The target is the ribonuclease P/MRP protein subunit POP5 from Saprolegniaceae: MVRFKNRYFVVEIASARNKKLSALTPRDIQNLVLSSIANNFGDVGLGLMMQSLQVVYYNATTRLAVVRGSRDYATCIQACLTFITEAQHQDIKCETLQICGSSRTCKDSLLTLSNRQIVAGKLNPTIRTEIIQDIESKDL

The starting binder is a nanobody of 113 residues: QVQLVESGGGLVQPGRSLRLSCAASGYSLRYLDLAWYRQAPGKQRELVASIDTDGDTKYADSVKGRFTISRDNGKNTVYLQMNSLKPEDTAVYYCNVGAGSYWGQGTQVTVSS

The two are predicted to dock like this:
């Protein structure tokens, strides 16, 4: 029996020039993903994949996003994420760091990855509580 | 694969109007945000106008009141009506789909006496 199951793509969005993408919003990311799907798979592919596809998290400070989509199209979605190379006229790279099967596993991944940025000195430790609250409050 | 074709550019005198069109083939624009950008020689490409899937629009300050973006999902086309053109509007104009990597080839608009 096939059930509709989601995959959560934990994606790091980095500028090729190490600039912040502070104007980027979850809607912008949604549009980037949908347009990549449309370009690579056409109207039929877009129609099939967009039904369950949603950007459910983005934090501009950590640059971590979560795209939720259908398990049935996970390989196609992952490929389309890789093809996103530009936003806001800046060269960007979208790297899928982890693919999770549940919202809880996804939140755990976000917490782990965000803490790694703090430990590595990329982020000020004083914002740890804010980041944790941001992750825990989301309904993924 | 998507194909975006801009048209409607040209050489015009200041104060005149042009209407740019960008037609898409290969997939429907209905579910995507659309935008016009422009790039003058020696300058970075800049946002001119955008229109979302609900029809809500945004404009650069330099064109507010003079330019109007619109979309016709039935014709799979986005438009830019450019009124009261100024020499500063001289640029190559590009349509953009999905806030990112998908652009037309551009159409030249030149405003000079």

The site on POP5 is largely helical, running from Arg27 and Asn31 past Leu34, Ser35, Ala38 and Asn39 to Asp43 and Met50, with a loop that carries Glu86 and His89. The nanobody initially meets the helices mainly through CDR1, while CDR3 and the adjoining framework reach the loop. Residues are numbered sequentially along each chain, not by an antibody scheme. All structures and outcomes described here are computed, and none has been checked by experiment.

The first trial, D33V in CDR1, is predicted to be severely damaging. The binder's Asp33 forms a salt bridge with target Arg27 and both hydrogen-bonds to and rests against target Asn31. Valine has neither the charge nor the polar side chain for this role, which probably explains why the variant cannot be placed reliably on POP5.

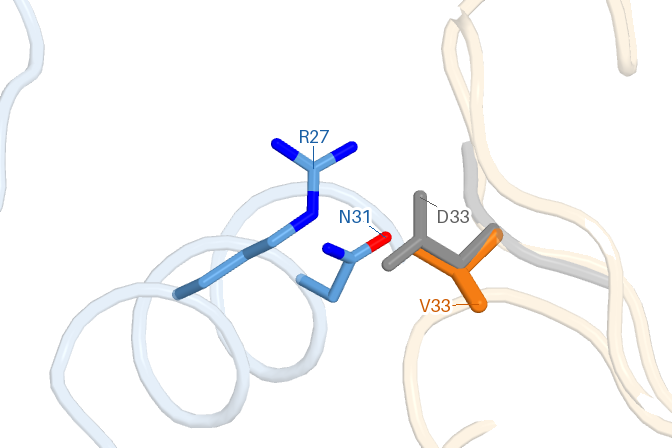
D33V is shown on the earlier design's pose, with the old side chain in gray, the new one in orange and target Arg27 and Asn31 in blue. Throughout, dashed lines are the polar contacts of just the one model drawn; the text follows the consensus of the predictions, so the two can differ.

With Y31L and L32N together in CDR1, predicted affinity is far lower. In the starting binder, Tyr31 lies against target Met50, and Leu32 against target Leu34 and Ser35. The variant has no dependable binding mode. A polar amide may be a poor neighbour for the target's leucine, although the two edits cannot be separated here.

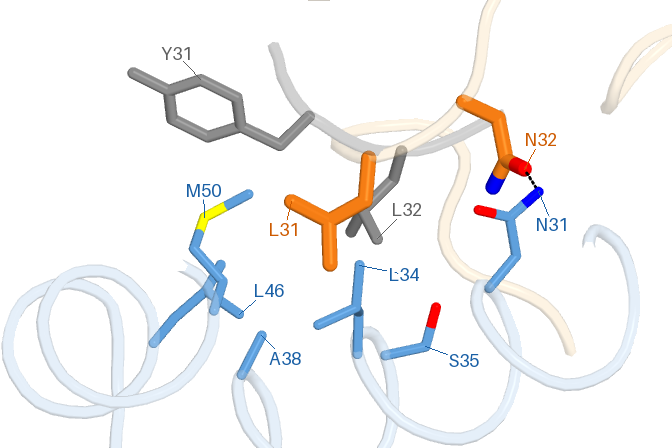
Y31L and L32N are shown with target Asn31, Leu34, Ser35, Ala38, Leu46 and Met50.

The CDR3 pair A99Y and G100S is also predicted to be highly damaging. The binder's Ala99 and Gly100 only graze the target, near its Leu32 and the loop from Glu86 to Gln88, yet no convincing complex emerges once they are enlarged. Their weak contacts do not explain this; limited room or an altered CDR3 conformation might.

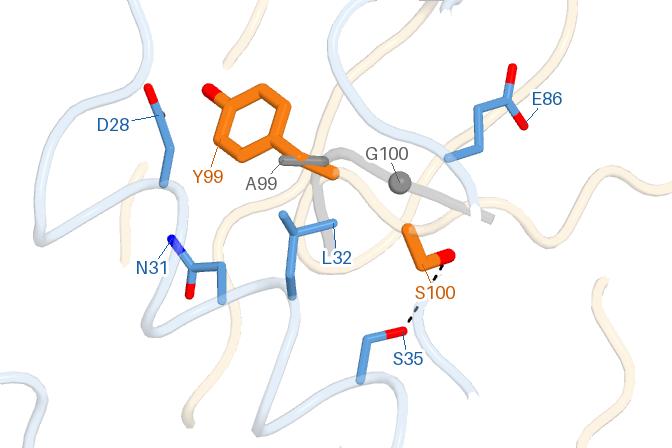
A99Y and G100S appear beside target Asp28, Asn31, Leu32, Ser35 and Glu86.

Y27F in CDR1 is predicted to be advantageous and gives the best design so far. Tyr27 of the binder touches target Ala38, whereas phenylalanine touches both Ala38 and Asn39. Removing the hydroxyl may let the ring settle more closely against the helix.

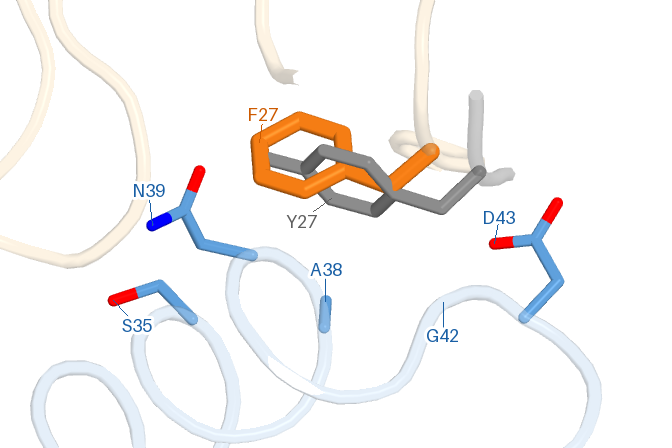
Y27F is drawn with target Ser35, Ala38, Asn39, Gly42 and Asp43.

Combining F27N with T53V in CDR2 lowers predicted affinity, so Phe27 stays. The new Asn27 keeps the contact with target Ala38 and exchanges that with Asn39 for a hydrogen bond to Asp43. Val53 loses the hydrogen bond that threonine makes to target Arg27, although binder Asp52 now leans on that arginine. Either loss could outweigh the gains.

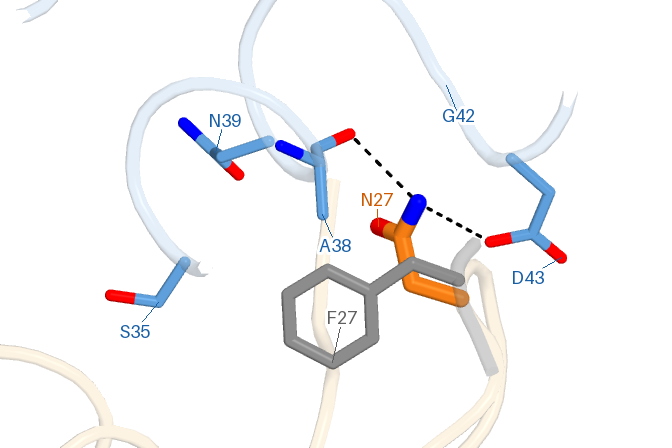
F27N is shown among target Ser35, Ala38, Asn39, Gly42 and Asp43.

The next trial pairs D33V with T53W, and predicted affinity is much lower. These edits remove both the salt bridge and the hydrogen bond to target Arg27, leaving no trustworthy model of the complex. Because D33V is already very damaging alone, the result says little about tryptophan.

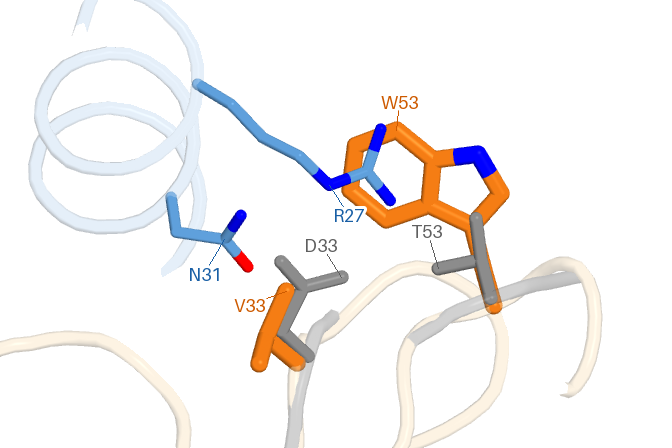
T53W and D33V are overlaid on the earlier design's pose, next to target Arg27 and Asn31.

Y102L, at the end of CDR3, is predicted to be strongly damaging. In the best design so far, Tyr102 lies across target Ser35 and Asn39 and hydrogen-bonds to the Ser35 backbone. Leucine's side chain cannot make that bond and may fit the surface poorly, but the variant's placement is too uncertain to tell.

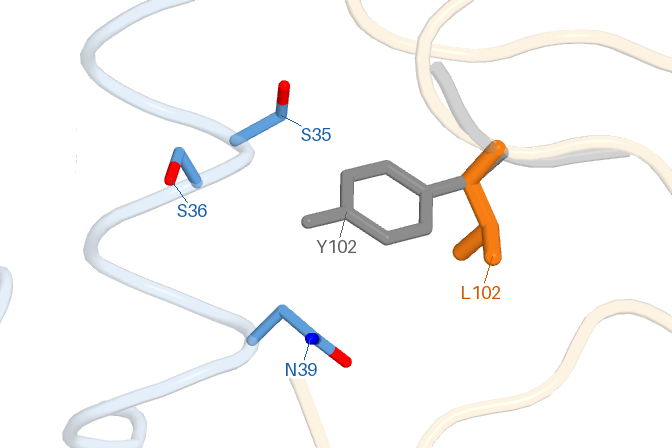
Y102L is superimposed on the earlier design's pose, with target Ser35, Ser36 and Asn39.

Predicted affinity is higher with F27S and S28T, and both CDR1 edits are carried forward. Ser27 gives up the ring's contact with target Asn39, retains Ala38 and hydrogen-bonds to Asp43. Thr28 preserves its predecessor's backbone hydrogen bond to target Asp43 and adds packing against it, while binder Val2 gains a contact with target Ala38. Fuller engagement of the aspartate is a plausible cause, though neither edit can be credited alone. A hydrogen bond from position 27 is no guarantee, since the Asn27 variant has one too.

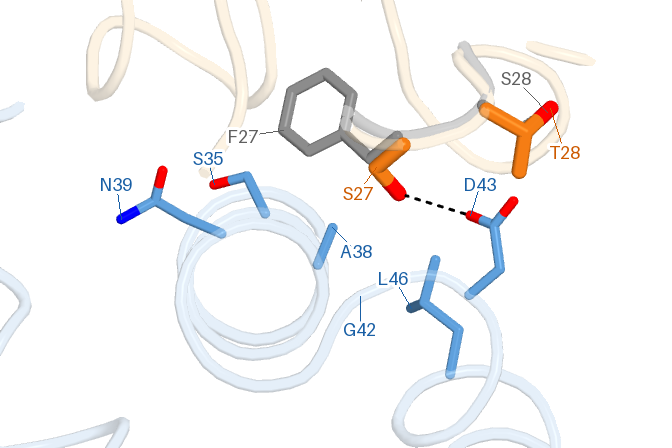
F27S and S28T are shown with target Ser35, Ala38, Asn39, Gly42, Asp43 and Leu46.

On this background, Y102I is predicted to be advantageous and is kept. The tyrosine here contacts target Ser35, Ser36 and Asn39, and isoleucine only Ser35 and Asn39, so the contacts do not account for the gain. Given how badly leucine fares on the earlier background, shape probably matters more than hydrophobicity alone: isoleucine branches closer to the backbone, which may suit the local conformation.

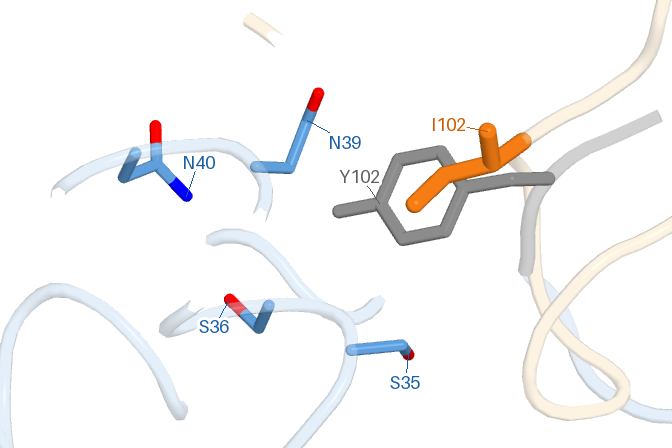
Y102I appears with target Ser35, Ser36, Asn39 and Asn40.

Introducing L32D together with G100S leaves predicted affinity far lower. The binder's Leu32 sits against target Leu34 and Ser35, and its Gly100 brushes target Leu32 and Glu86; after the edits, no reliable arrangement is found. Burying a carboxylate beside a leucine is likely to be costly, but G100S, present in an earlier damaging pair, may also contribute.

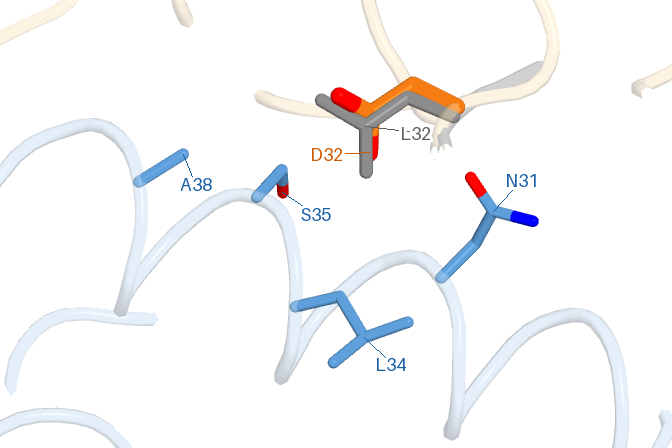
L32D is laid onto the earlier design's pose, beside target Asn31, Leu34, Ser35 and Ala38.

The single edit L32I raises predicted affinity and joins the best design so far. Isoleucine maintains the contact with target Leu34 and trades Ser35 for Asn31, the residue that binder Asp33 also holds. Moving the branch point seems to improve the fit while preserving a nonpolar partner for Leu34.

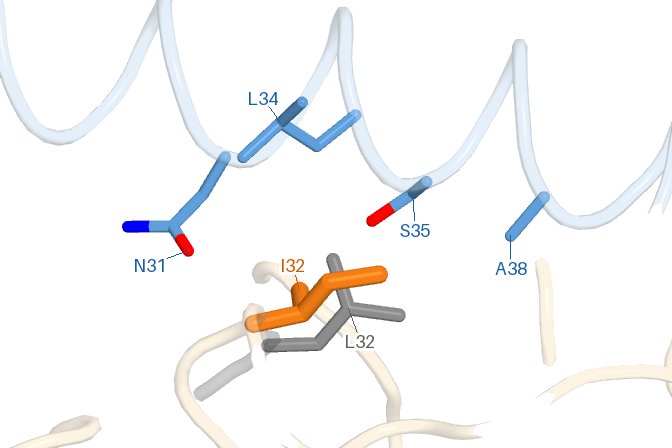
L32I is drawn with target Asn31, Leu34, Ser35 and Ala38.

I32F, made alongside G98Y in CDR3, is predicted to be very damaging. Phe32 leaves target Asn31 and spreads over Leu34, Ser35, Ala38 and Leu46, while Tyr98, like the glycine, makes only glancing contacts. Binder Ala99 gains packing against target Asp28, but binder Ser27 and Thr28 lose theirs against Ala38, Gly42 and Asp43. The added bulk may lever this part of CDR1 away, so broader contact at one position need not benefit the whole interface.

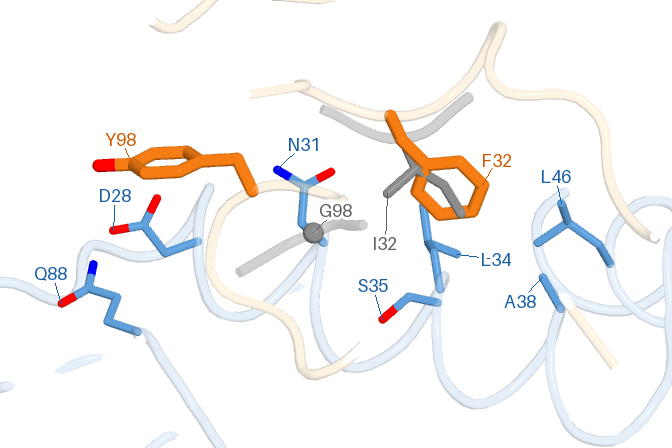
I32F and G98Y are shown with target Asp28, Asn31, Leu34, Ser35, Ala38, Leu46 and Gln88.

The reversion I102Y gives lower predicted affinity, and Ile102 is retained. Both side chains lie against target Ser35 and Asn39, so the contacts again offer no explanation. The preference for isoleucine nevertheless holds with either leucine or isoleucine at binder position 32.

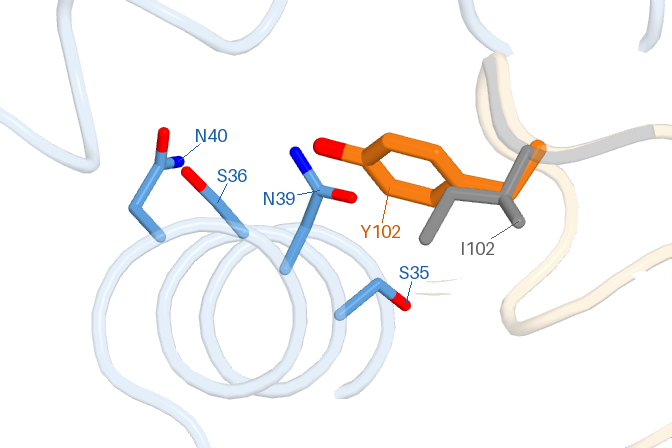
I102Y is shown next to target Ser35, Ser36, Asn39 and Asn40.

Tried alone, G98H is predicted to be severely damaging. The binder's Gly98 skims target Asp28, Asn31, Leu32 and Ser35; histidine skims only the first two, and binder Ile32 loses its packing against Asn31. That contact also disappears in the variant carrying Tyr98, suggesting that a large side chain here disturbs the neighbouring fit.

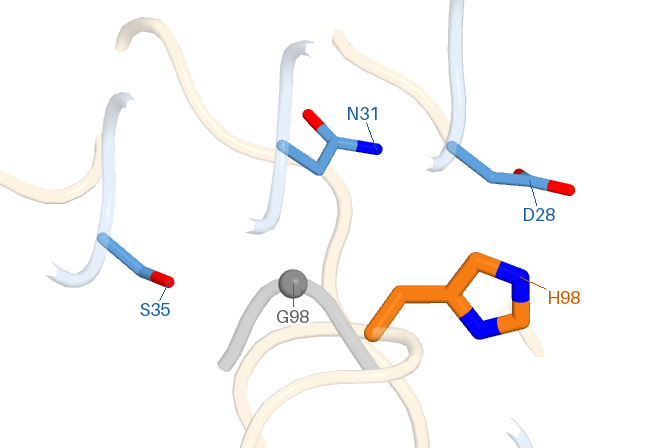
G98H appears with target Asp28, Asn31 and Ser35.

Y31S in CDR1 is predicted to be tolerated, with essentially no change, and Tyr31 stays in place. Serine still touches target Met50, while binder Thr28 exchanges its packing against target Asp43 for a hydrogen bond. The aromatic ring therefore appears dispensable.

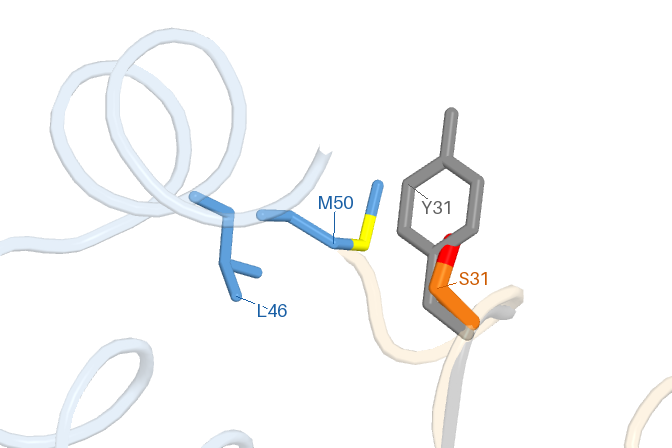
Y31S is drawn beside target Leu46 and Met50.

The best design overall carries Y27S, S28T, L32I and Y102I: QVQLVESGGGLVQPGRSLRLSCAASGSTLRYIDLAWYRQAPGKQRELVASIDTDGDTKYADSVKGRFTISRDNGKNTVYLQMNSLKPEDTAVYYCNVGAGSIWGQGTQVTVSS

Its predicted affinity is far higher than that of the starting nanobody, and its interface is modelled with confidence. The framework contributes as well: binder Gln1 and Val2 make backbone hydrogen bonds to target Asn39, Trp103 hydrogen-bonds to target Glu86, and Trp103 and Arg45 both rest on target His89. In CDR3, Ala99 forms a backbone-to-backbone hydrogen bond with target Gln88, and Ser101 lies against Glu86.

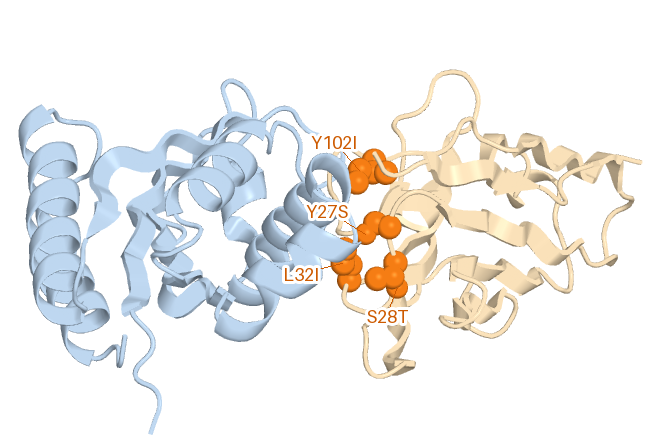
The final complex shows POP5 in pale blue and the nanobody in pale orange, with side chains that differ from the start as orange spheres.

Taken together, the predictions favor a binder that gives the charged residues of this site polar partners and covers the surface between them with compact, branched side chains. Binder Asp33, accompanied by Thr53, serves target Arg27 and also holds Asn31. Small hydroxyl-bearing residues at binder positions 27 and 28, favored as a pair, serve target Asp43. Isoleucine is the best residue tried both at position 32, against target Asn31 and Leu34, and at position 102, against target Ser35 and Asn39, whereas position 31 accepts tyrosine or serine. The predictions disfavor valine at binder position 33, leucine at 102 and bulk in place of Gly98. On the weaker evidence of paired edits, they also argue against polar, charged or aromatic residues at position 32 and against enlarging Ala99 and Gly100.